# Designing a minibinder for NADPH-dependent 7-cyano-7-deazaguanine reductase

The target is a bacterial NADPH-dependent 7-cyano-7-deazaguanine reductase.

Target sequence: MKLHENLKALGNAGTVYCYDNPDPALLEAFPSPFSVNELNPAGAIGTIHIECPEFTCLCPLTGQPDFAKIVIDYRPDKLCVESKSLKLYLGSFRMFGEFHEAGVNRICNDLVKLLSPISLTVRGEFTPRGGIPFWPTAEYRSP

Starting binder sequence: DRLEEAREEIREEGENLILYMKRRRKDLSNEAILEFLRQDSEHFFRARGFTEEEYAEDVEENMEEFRAILEALDQ

Predicted complex (target, then binder):
């Protein structure tokens, strides 16, 4: 039976996902090909644009879901973020209550700590809830 | 089929969320859980580029499955 099979799948699949604890340990990095001479003999300047349109977290005051496209642009130094780990990391916000500005700032800080990039920006394009669209941006540049 | 693939992936994510909520948010009623799931499903379809006209029936199909799962877990 379809319902019976769904119940077995839920139990057997386990629940390895964590939705309520933004955890930077989930993030992984790999060596940037822009910084490896064999892969970049011309010395190209690498910039990376990432769009994460399925981001969700909770309003810390009301518990209602907030939805956003997270836009990340960075110039890597030695490290790039691994894309599957970024998906898991962003998913750890799903049931976590945080203000829009704080969430964007946290994502920026966690990525900077992992990557030590030349520059990095994180923009959260939050869907409005009948009010003003609210798109905070956090920006980092290395000293 | 791009739409069917999206529906199944979104359904799987919703089932994971059901397990999470039933385990960690026992204060939530089934109606509250279903409201979260509907908002999530609509968001995920929109994020993948589908219009409401394209996904409306698929959301309702998923919602029927979610309701059945929640009722079965309450047994």
């Amino acid at each position: 039976m379809k319902l019976h099979e769904n119940l077995k799948a839920l139990g057997n699949a386990g629940t390895v996902y964590c939705y309520d604890n933004p955890d930077p340990a989930l993030l992984e990095a790999f060596p940037s090909p822009f910084s490896v001479n064999e892969l970049n003999p011309a010395g190209a300047i690498g910039t990376i644009h990432i769009e994460c349109p399925e981001f969700t977290c909770l309003c810390p005051l009301t518990g209602q879901p907030d939805f956003a496209k997270i836009v990340i642009d960075y110039r890597p130094d030695k490290l790039c973020v691994e894309s599957k780990s970024l998906k898991l990391y962003l998913g750890s916000f799903r049931m976590f209550g945080e203000f829009h500005e704080a969430g964007v700032n946290r994502i920026c800080n966690d990525l900077v700590k992992l990557l030590s990039p030349i520059s990095l920006t994180v923009r959260g394009e939050f869907t409005p809830r009948g009010g003003i669209p609210f798109w905070p941006t956090a920006e980092y540049r290395s000293p | 089929d791009r739409l069917e693939e999206a529906r199944e992936e979104i359904r799987e994510e919703g089932e994971n969320l059901i397990l999470y909520m039933k385990r960690r948010r026992k204060d939530l009623s089934n109606e509250a859980i279903l409201e979260f799931l509907r908002q999530d499903s609509e968001h995920f379809f929109r994020a993948r580029g589908f219009t409401e006209e394209e996904y409306a029936e698929d959301v309702e199909e998923n919602m029927e499955e979610f309701r059945a799962i929640l009722e079965a877990l309450d047994q």

Every structure and binding outcome here comes from a computed prediction, and none has been measured in the laboratory.

## Helices 1 and 3 of the binder

Does E15Q, in helix 1, leave predicted binding intact?

Result: Yes, essentially untouched. Neither the mutant nor the parent sequence, meaning the best design so far, can be placed on the target with confidence. Removing the charge of binder Glu15 therefore reveals no reliable contacts, and the mutation is dropped.

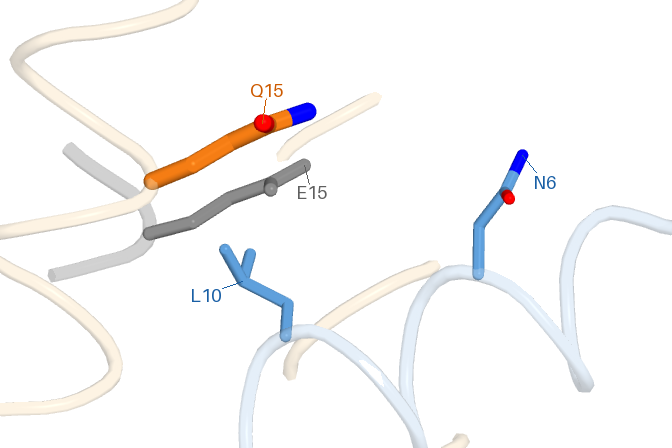
E15Q near target Asn6 and Leu10, with the old side chain in gray, the new one in orange and target residues in blue. In every panel, a dashed line is a polar contact in that particular model; the text counts only contacts that most of the models share.

If R24Q, also in helix 1, were adopted, would it be worth keeping?

Result: Not especially; predicted binding barely changes. The binder's position remains uncertain with either arginine or neutral glutamine here, so Arg24 stays.

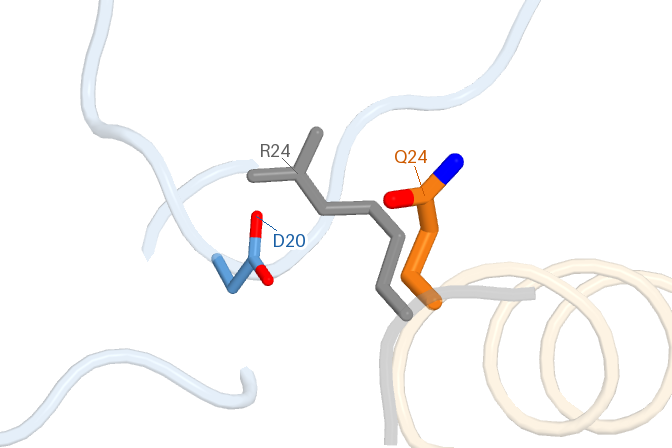
R24Q shown with target Asp20.

Does N16Q, in helix 1, bring about stronger predicted binding than the parent sequence has?

Result: No; the two are about level. Glutamine extends the amide of binder Asn16 by one carbon, but the complex is still poorly defined. The mutation is set aside.

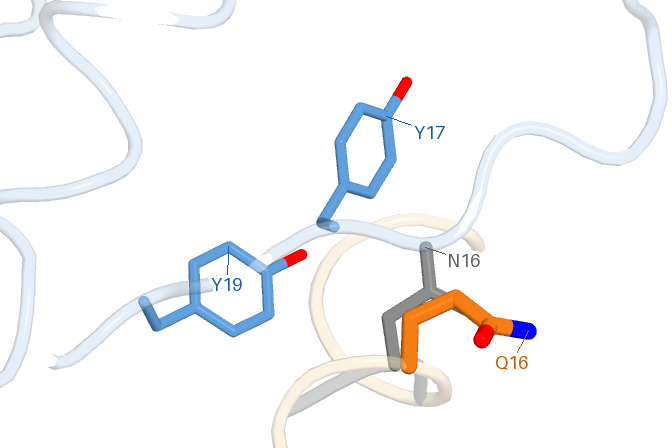
N16Q beside target Tyr17 and Tyr19.

If E65Y is introduced in helix 3, does predicted binding go down?

Result: No, it holds steady. An aromatic ring in place of binder Glu65 offers more surface to bury, yet no dependable binding arrangement emerges. The starting design remains the parent sequence.

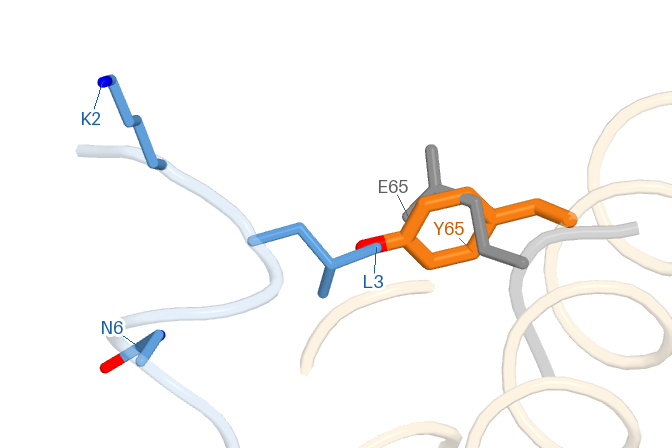
E65Y near target Lys2, Leu3 and Asn6.

Suppose only mutations that improve predicted binding can be kept. Does N16R, in helix 1, qualify?

Result: It qualifies; predicted binding goes up. The binder now has a defined position, with its Arg16 resting against Tyr17 in a target loop. Arginine's long chain and flat, charged tip suit an aromatic ring, which may explain why it helps where the shorter, neutral glutamine did not. N16R is carried forward.

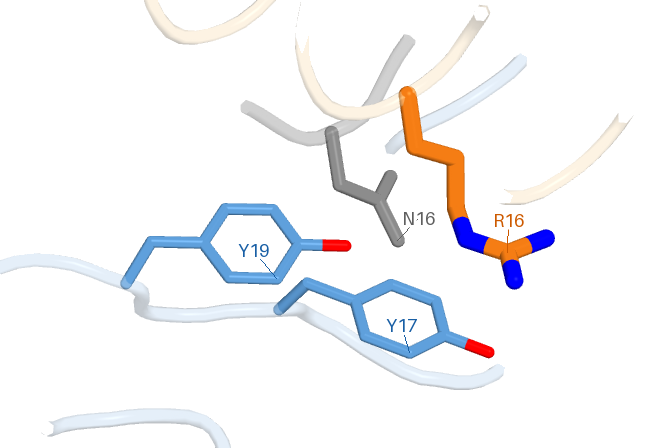
N16R beside target Tyr17 and Tyr19.

## Helix 2 near the target's Arg94

Does D40Q leave predicted binding intact?

Result: Yes, and it improves it. Binder Asp40 forms a salt bridge with target Arg94, whereas Gln40 only grazes target Thr56, Phe67 and Arg94. Elsewhere, binder Ile69 gains contact with target Leu3, and binder Glu13 stops packing against Arg94.

Giving up a salt bridge can pay because a charged group is costly to strip of water, and that may apply next to the target's Phe67 ring. The contacts alone do not settle the cause. D40Q joins the parent sequence.

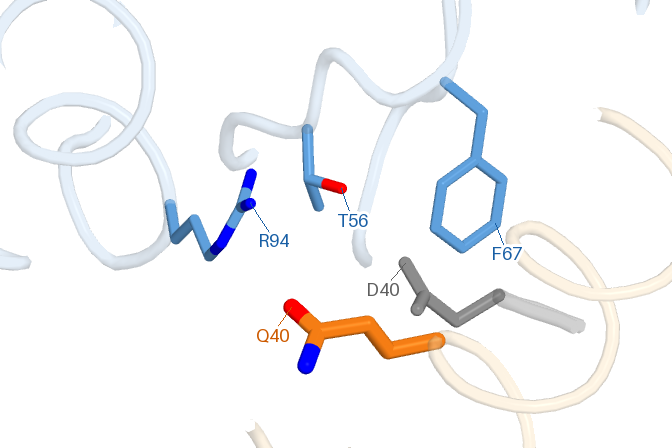
D40Q among target Thr56, Phe67 and Arg94.

## Helix 1 along the target's Tyr19 loop

With Gln40 in place, would the reversion R16N be worth keeping?

Result: No, predicted binding declines with it. Binder Arg16 lies against both Tyr17 and Tyr19 of the target, while Asn16 reaches only Tyr17. Binder Glu13 also loses its hydrogen bond and packing with Tyr19, and binder Glu15 leaves target Leu7. New contacts, from binder Tyr20 to target Tyr17 and from binder Gln40 to target Arg94, apparently fail to compensate. Arginine's reach seems to help seat the helix along this loop, and Arg16 stays.

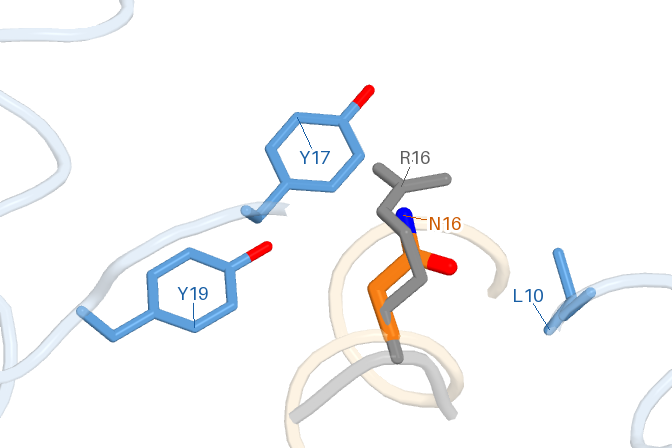
R16N with target Leu10, Tyr17 and Tyr19.

Does E13K bring about stronger predicted binding than the parent sequence has?

Result: No, predicted binding weakens sharply. Binder Glu13 packs against target Tyr19, hydrogen-bonds to it and forms a salt bridge with target Arg94. With Lys13, the binder can no longer be positioned reliably. Lysine cannot accept a hydrogen bond and would bring positive charge toward the arginine, which probably explains the loss. Glu13 is retained.

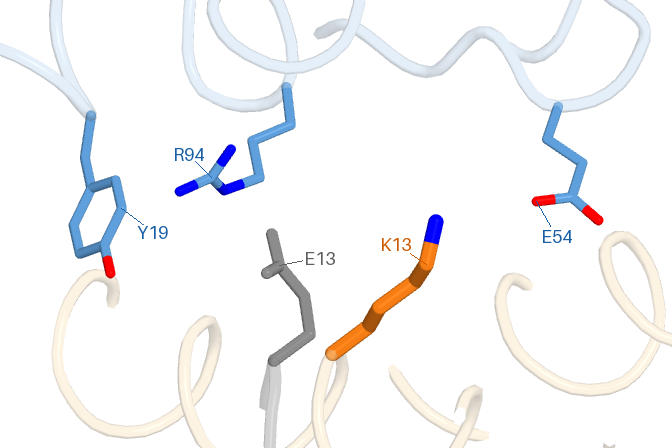
E13K with target Tyr19, Glu54 and Arg94.

If Y20F is introduced, does predicted binding go down?

Result: No, it goes up. Binder Tyr20 contacts target Cys18, Tyr19 and Asp20, and hydrogen-bonds to that aspartate. Phe20 gives up the hydrogen bond and Cys18, keeps the other packing and reaches target Met95. Without its hydroxyl, the ring may settle more comfortably between the target's tyrosine and the nonpolar methionine. Y20F is carried forward.

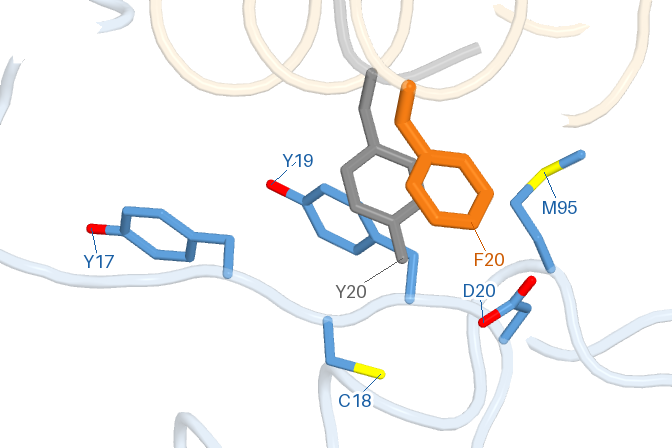
Y20F among target Tyr17, Cys18, Tyr19, Asp20 and Met95.

Does F20S qualify as an improvement in predicted binding?

Result: It doesn't; predicted binding goes down. Binder Ser20 still touches target Tyr19 but loses the contacts that Phe20 makes with target Asp20 and Met95. Other binder residues pick up contacts: Leu17 with target Met95, Met21 with target Asp20, and Phe36 with target Thr56. These do not appear to replace the ring. Of the side chains tried here, the large and wholly nonpolar one fares best, and Phe20 stays.

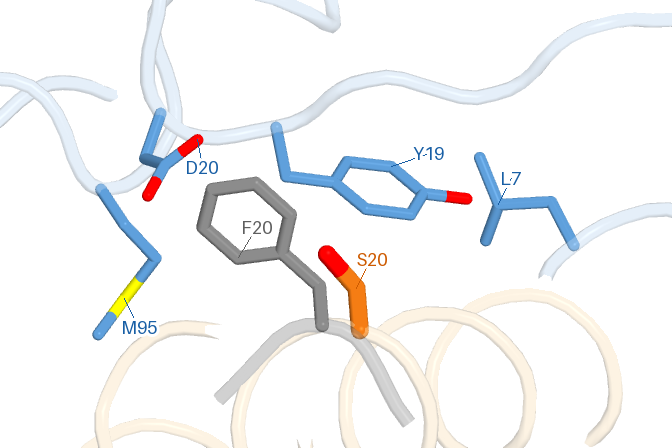
F20S with target Leu7, Tyr19, Asp20 and Met95.

## Helix 2 across the target's strands

Does Q40V leave predicted binding intact?

Result: Yes, and it improves it. In the current parent sequence, binder Gln40 packs against target Phe67, while the smaller Val40 only brushes it, so added contact cannot explain the gain. The progression from aspartate through glutamine to valine suggests that this spot favors less polar side chains. Q40V is kept.

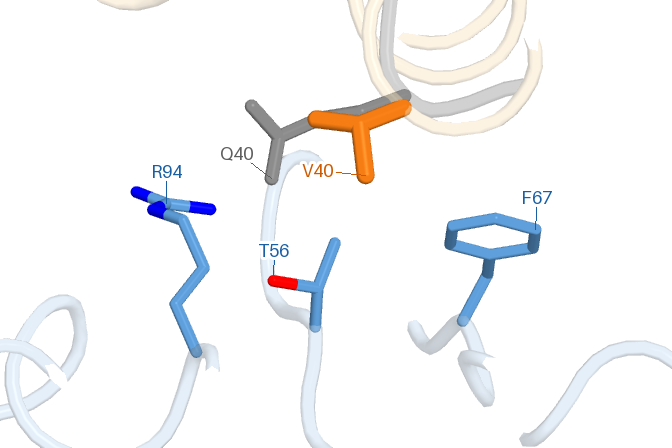
Q40V among target Thr56, Phe67 and Arg94.

If V40L were adopted, would it be worth keeping?

Result: Not especially; predicted binding barely changes. Binder Leu40 reaches further than valine and sits against target Pro65 and Phe67. Binder Arg16 also gains a hydrogen bond to target Tyr19, and binder Phe36 meets target Leu58. Since these additions bring no clear benefit, being nonpolar seems to matter more at position 40 than the extra bulk. Val40 remains.

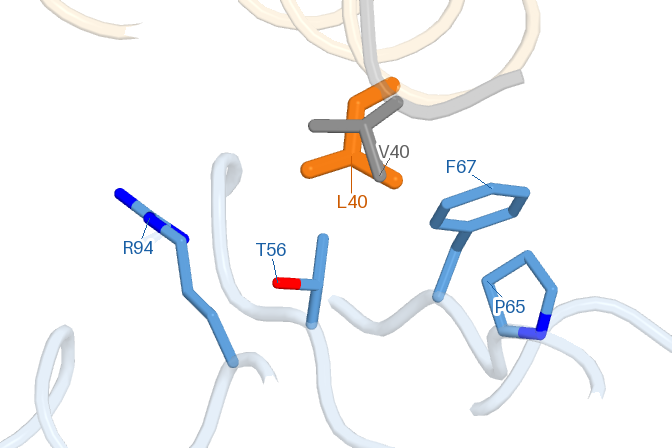
V40L with target Thr56, Pro65, Phe67 and Arg94.

Does F36Y bring about stronger predicted binding than the parent sequence has?

Result: Yes, the prediction is for stronger binding. Binder Phe36 and Tyr36 both lie against target Pro65 and Met95, and no new hydrogen bond appears, so the contacts leave the gain unexplained. The hydroxyl that helps here is dispensable at binder position 20, a reminder that each aromatic site needs its own test. F36Y is carried forward.

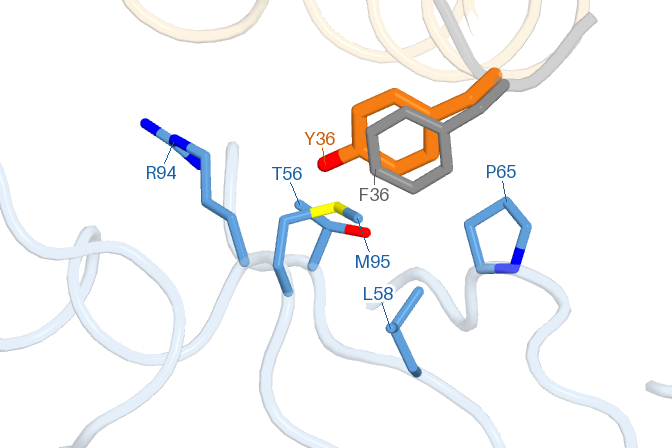
F36Y among target Thr56, Leu58, Pro65, Arg94 and Met95.

## Helix 1 beside the target's N-terminal helix

If L19E is introduced, does predicted binding go down?

Result: No, it holds steady. Binder Leu19 makes a nonpolar contact with target Leu7, whereas Glu19 touches target Gly11 instead. Binder Ala72 also loses contact with target His4. Tolerance of a charge suggests that position 19 is partly exposed to water and contributes little. With no clear gain, the parent sequence keeps Leu19.

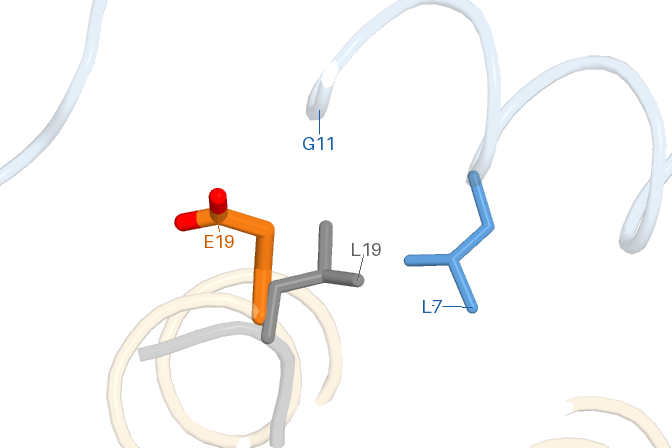
L19E near target Leu7 and Gly11.

## Helix 2 around the target's Glu54

Does F44Y qualify as an improvement in predicted binding?

Result: It doesn't; predicted binding falls steeply. Binder Phe44 packs against target Glu54 and Arg94. Tyr44 keeps the Glu54 contact but trades packing on Arg94 for a hydrogen bond to it. Binder Leu17 also loses Arg94, and binder Ala72 loses target His4.

The hydroxyl may crowd a snug site and disturb the arginine, which binder Glu13 also relies on. The new hydrogen bond seems a poor exchange for that fit, and Phe44 stays.

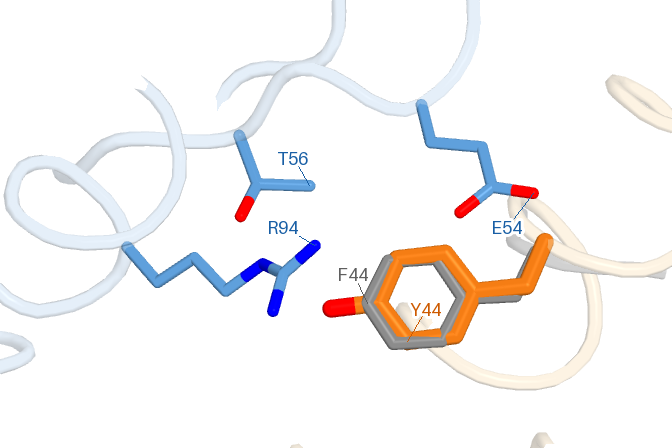
F44Y with target Glu54, Thr56 and Arg94.

Does R48H leave predicted binding intact?

Result: No, it severely impairs predicted binding. Binder Arg48 forms a salt bridge with target Glu54. The shorter, mostly neutral His48 touches and hydrogen-bonds to Glu54 but lacks that charge pairing. Along the same helix, His43 loses its hydrogen bond to the backbone of target Phe55, Phe44 loses target Arg94, and Ala47 loses target Glu54.

Binder Glu13 gains packing on Arg94, and binder Glu9 gains a salt bridge with target Lys87, but Glu9 also comes close to the like charge of Glu54. Arginine's length and charge probably hold this end of helix 2 in register, so Arg48 is retained.

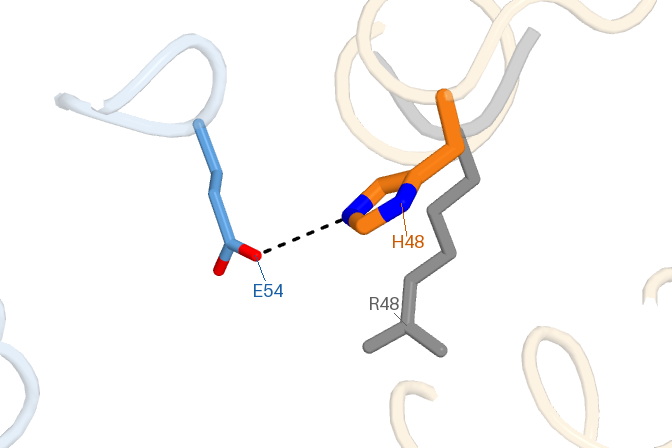
R48H beside target Glu54.

## The whole interface

The best design is the F36Y mutant, which differs from the start by N16R/Y20F/F36Y/D40V. Its predicted binding is far better than that of the starting design, and its interface is modelled with confidence.

Final binder sequence: DRLEEAREEIREEGERLILFMKRRRKDLSNEAILEYLRQVSEHFFRARGFTEEEYAEDVEENMEEFRAILEALDQ

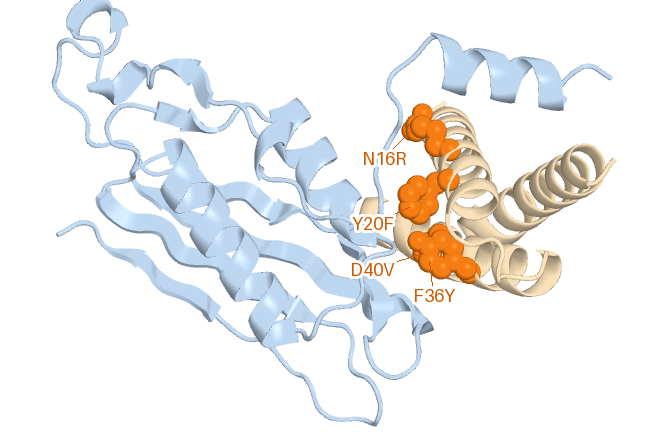
The whole final complex, with the target in pale blue, the binder in pale orange and side chains that differ from the start as orange spheres.

On helix 1, the predictions favor an acid at binder position 13 to link target Tyr19 and Arg94, arginine at 16 to span target Tyr17 and Tyr19, and phenylalanine at 20 to reach target Tyr19, Asp20 and Met95. Position 19 accepts either leucine or glutamate.

On helix 2, they favor tyrosine at 36 against target Pro65 and Met95, and a nonpolar valine or leucine at 40 beside target Phe67. Phenylalanine at 44 fits against target Glu54 and Arg94, and arginine at 48 pairs with Glu54.

Other modelled contacts have not been probed by mutation in a well-defined complex. These include binder Arg24 pairing with target Asp20, binder His43 hydrogen-bonding to the backbone of target Pro53 and Phe55, and binder Ile69 resting on target Leu3 and Leu7.

The predictions weigh most heavily against lysine at binder position 13, tyrosine at 44 and histidine at 48. They also disfavor asparagine at 16, serine or tyrosine at 20, and aspartate or glutamine at 40. Overall, they favor preserving the charge pairs made by binder Glu13 and Arg48 while presenting nonpolar side chains at positions 20, 40 and 44, even at the expense of a hydrogen bond or salt bridge there.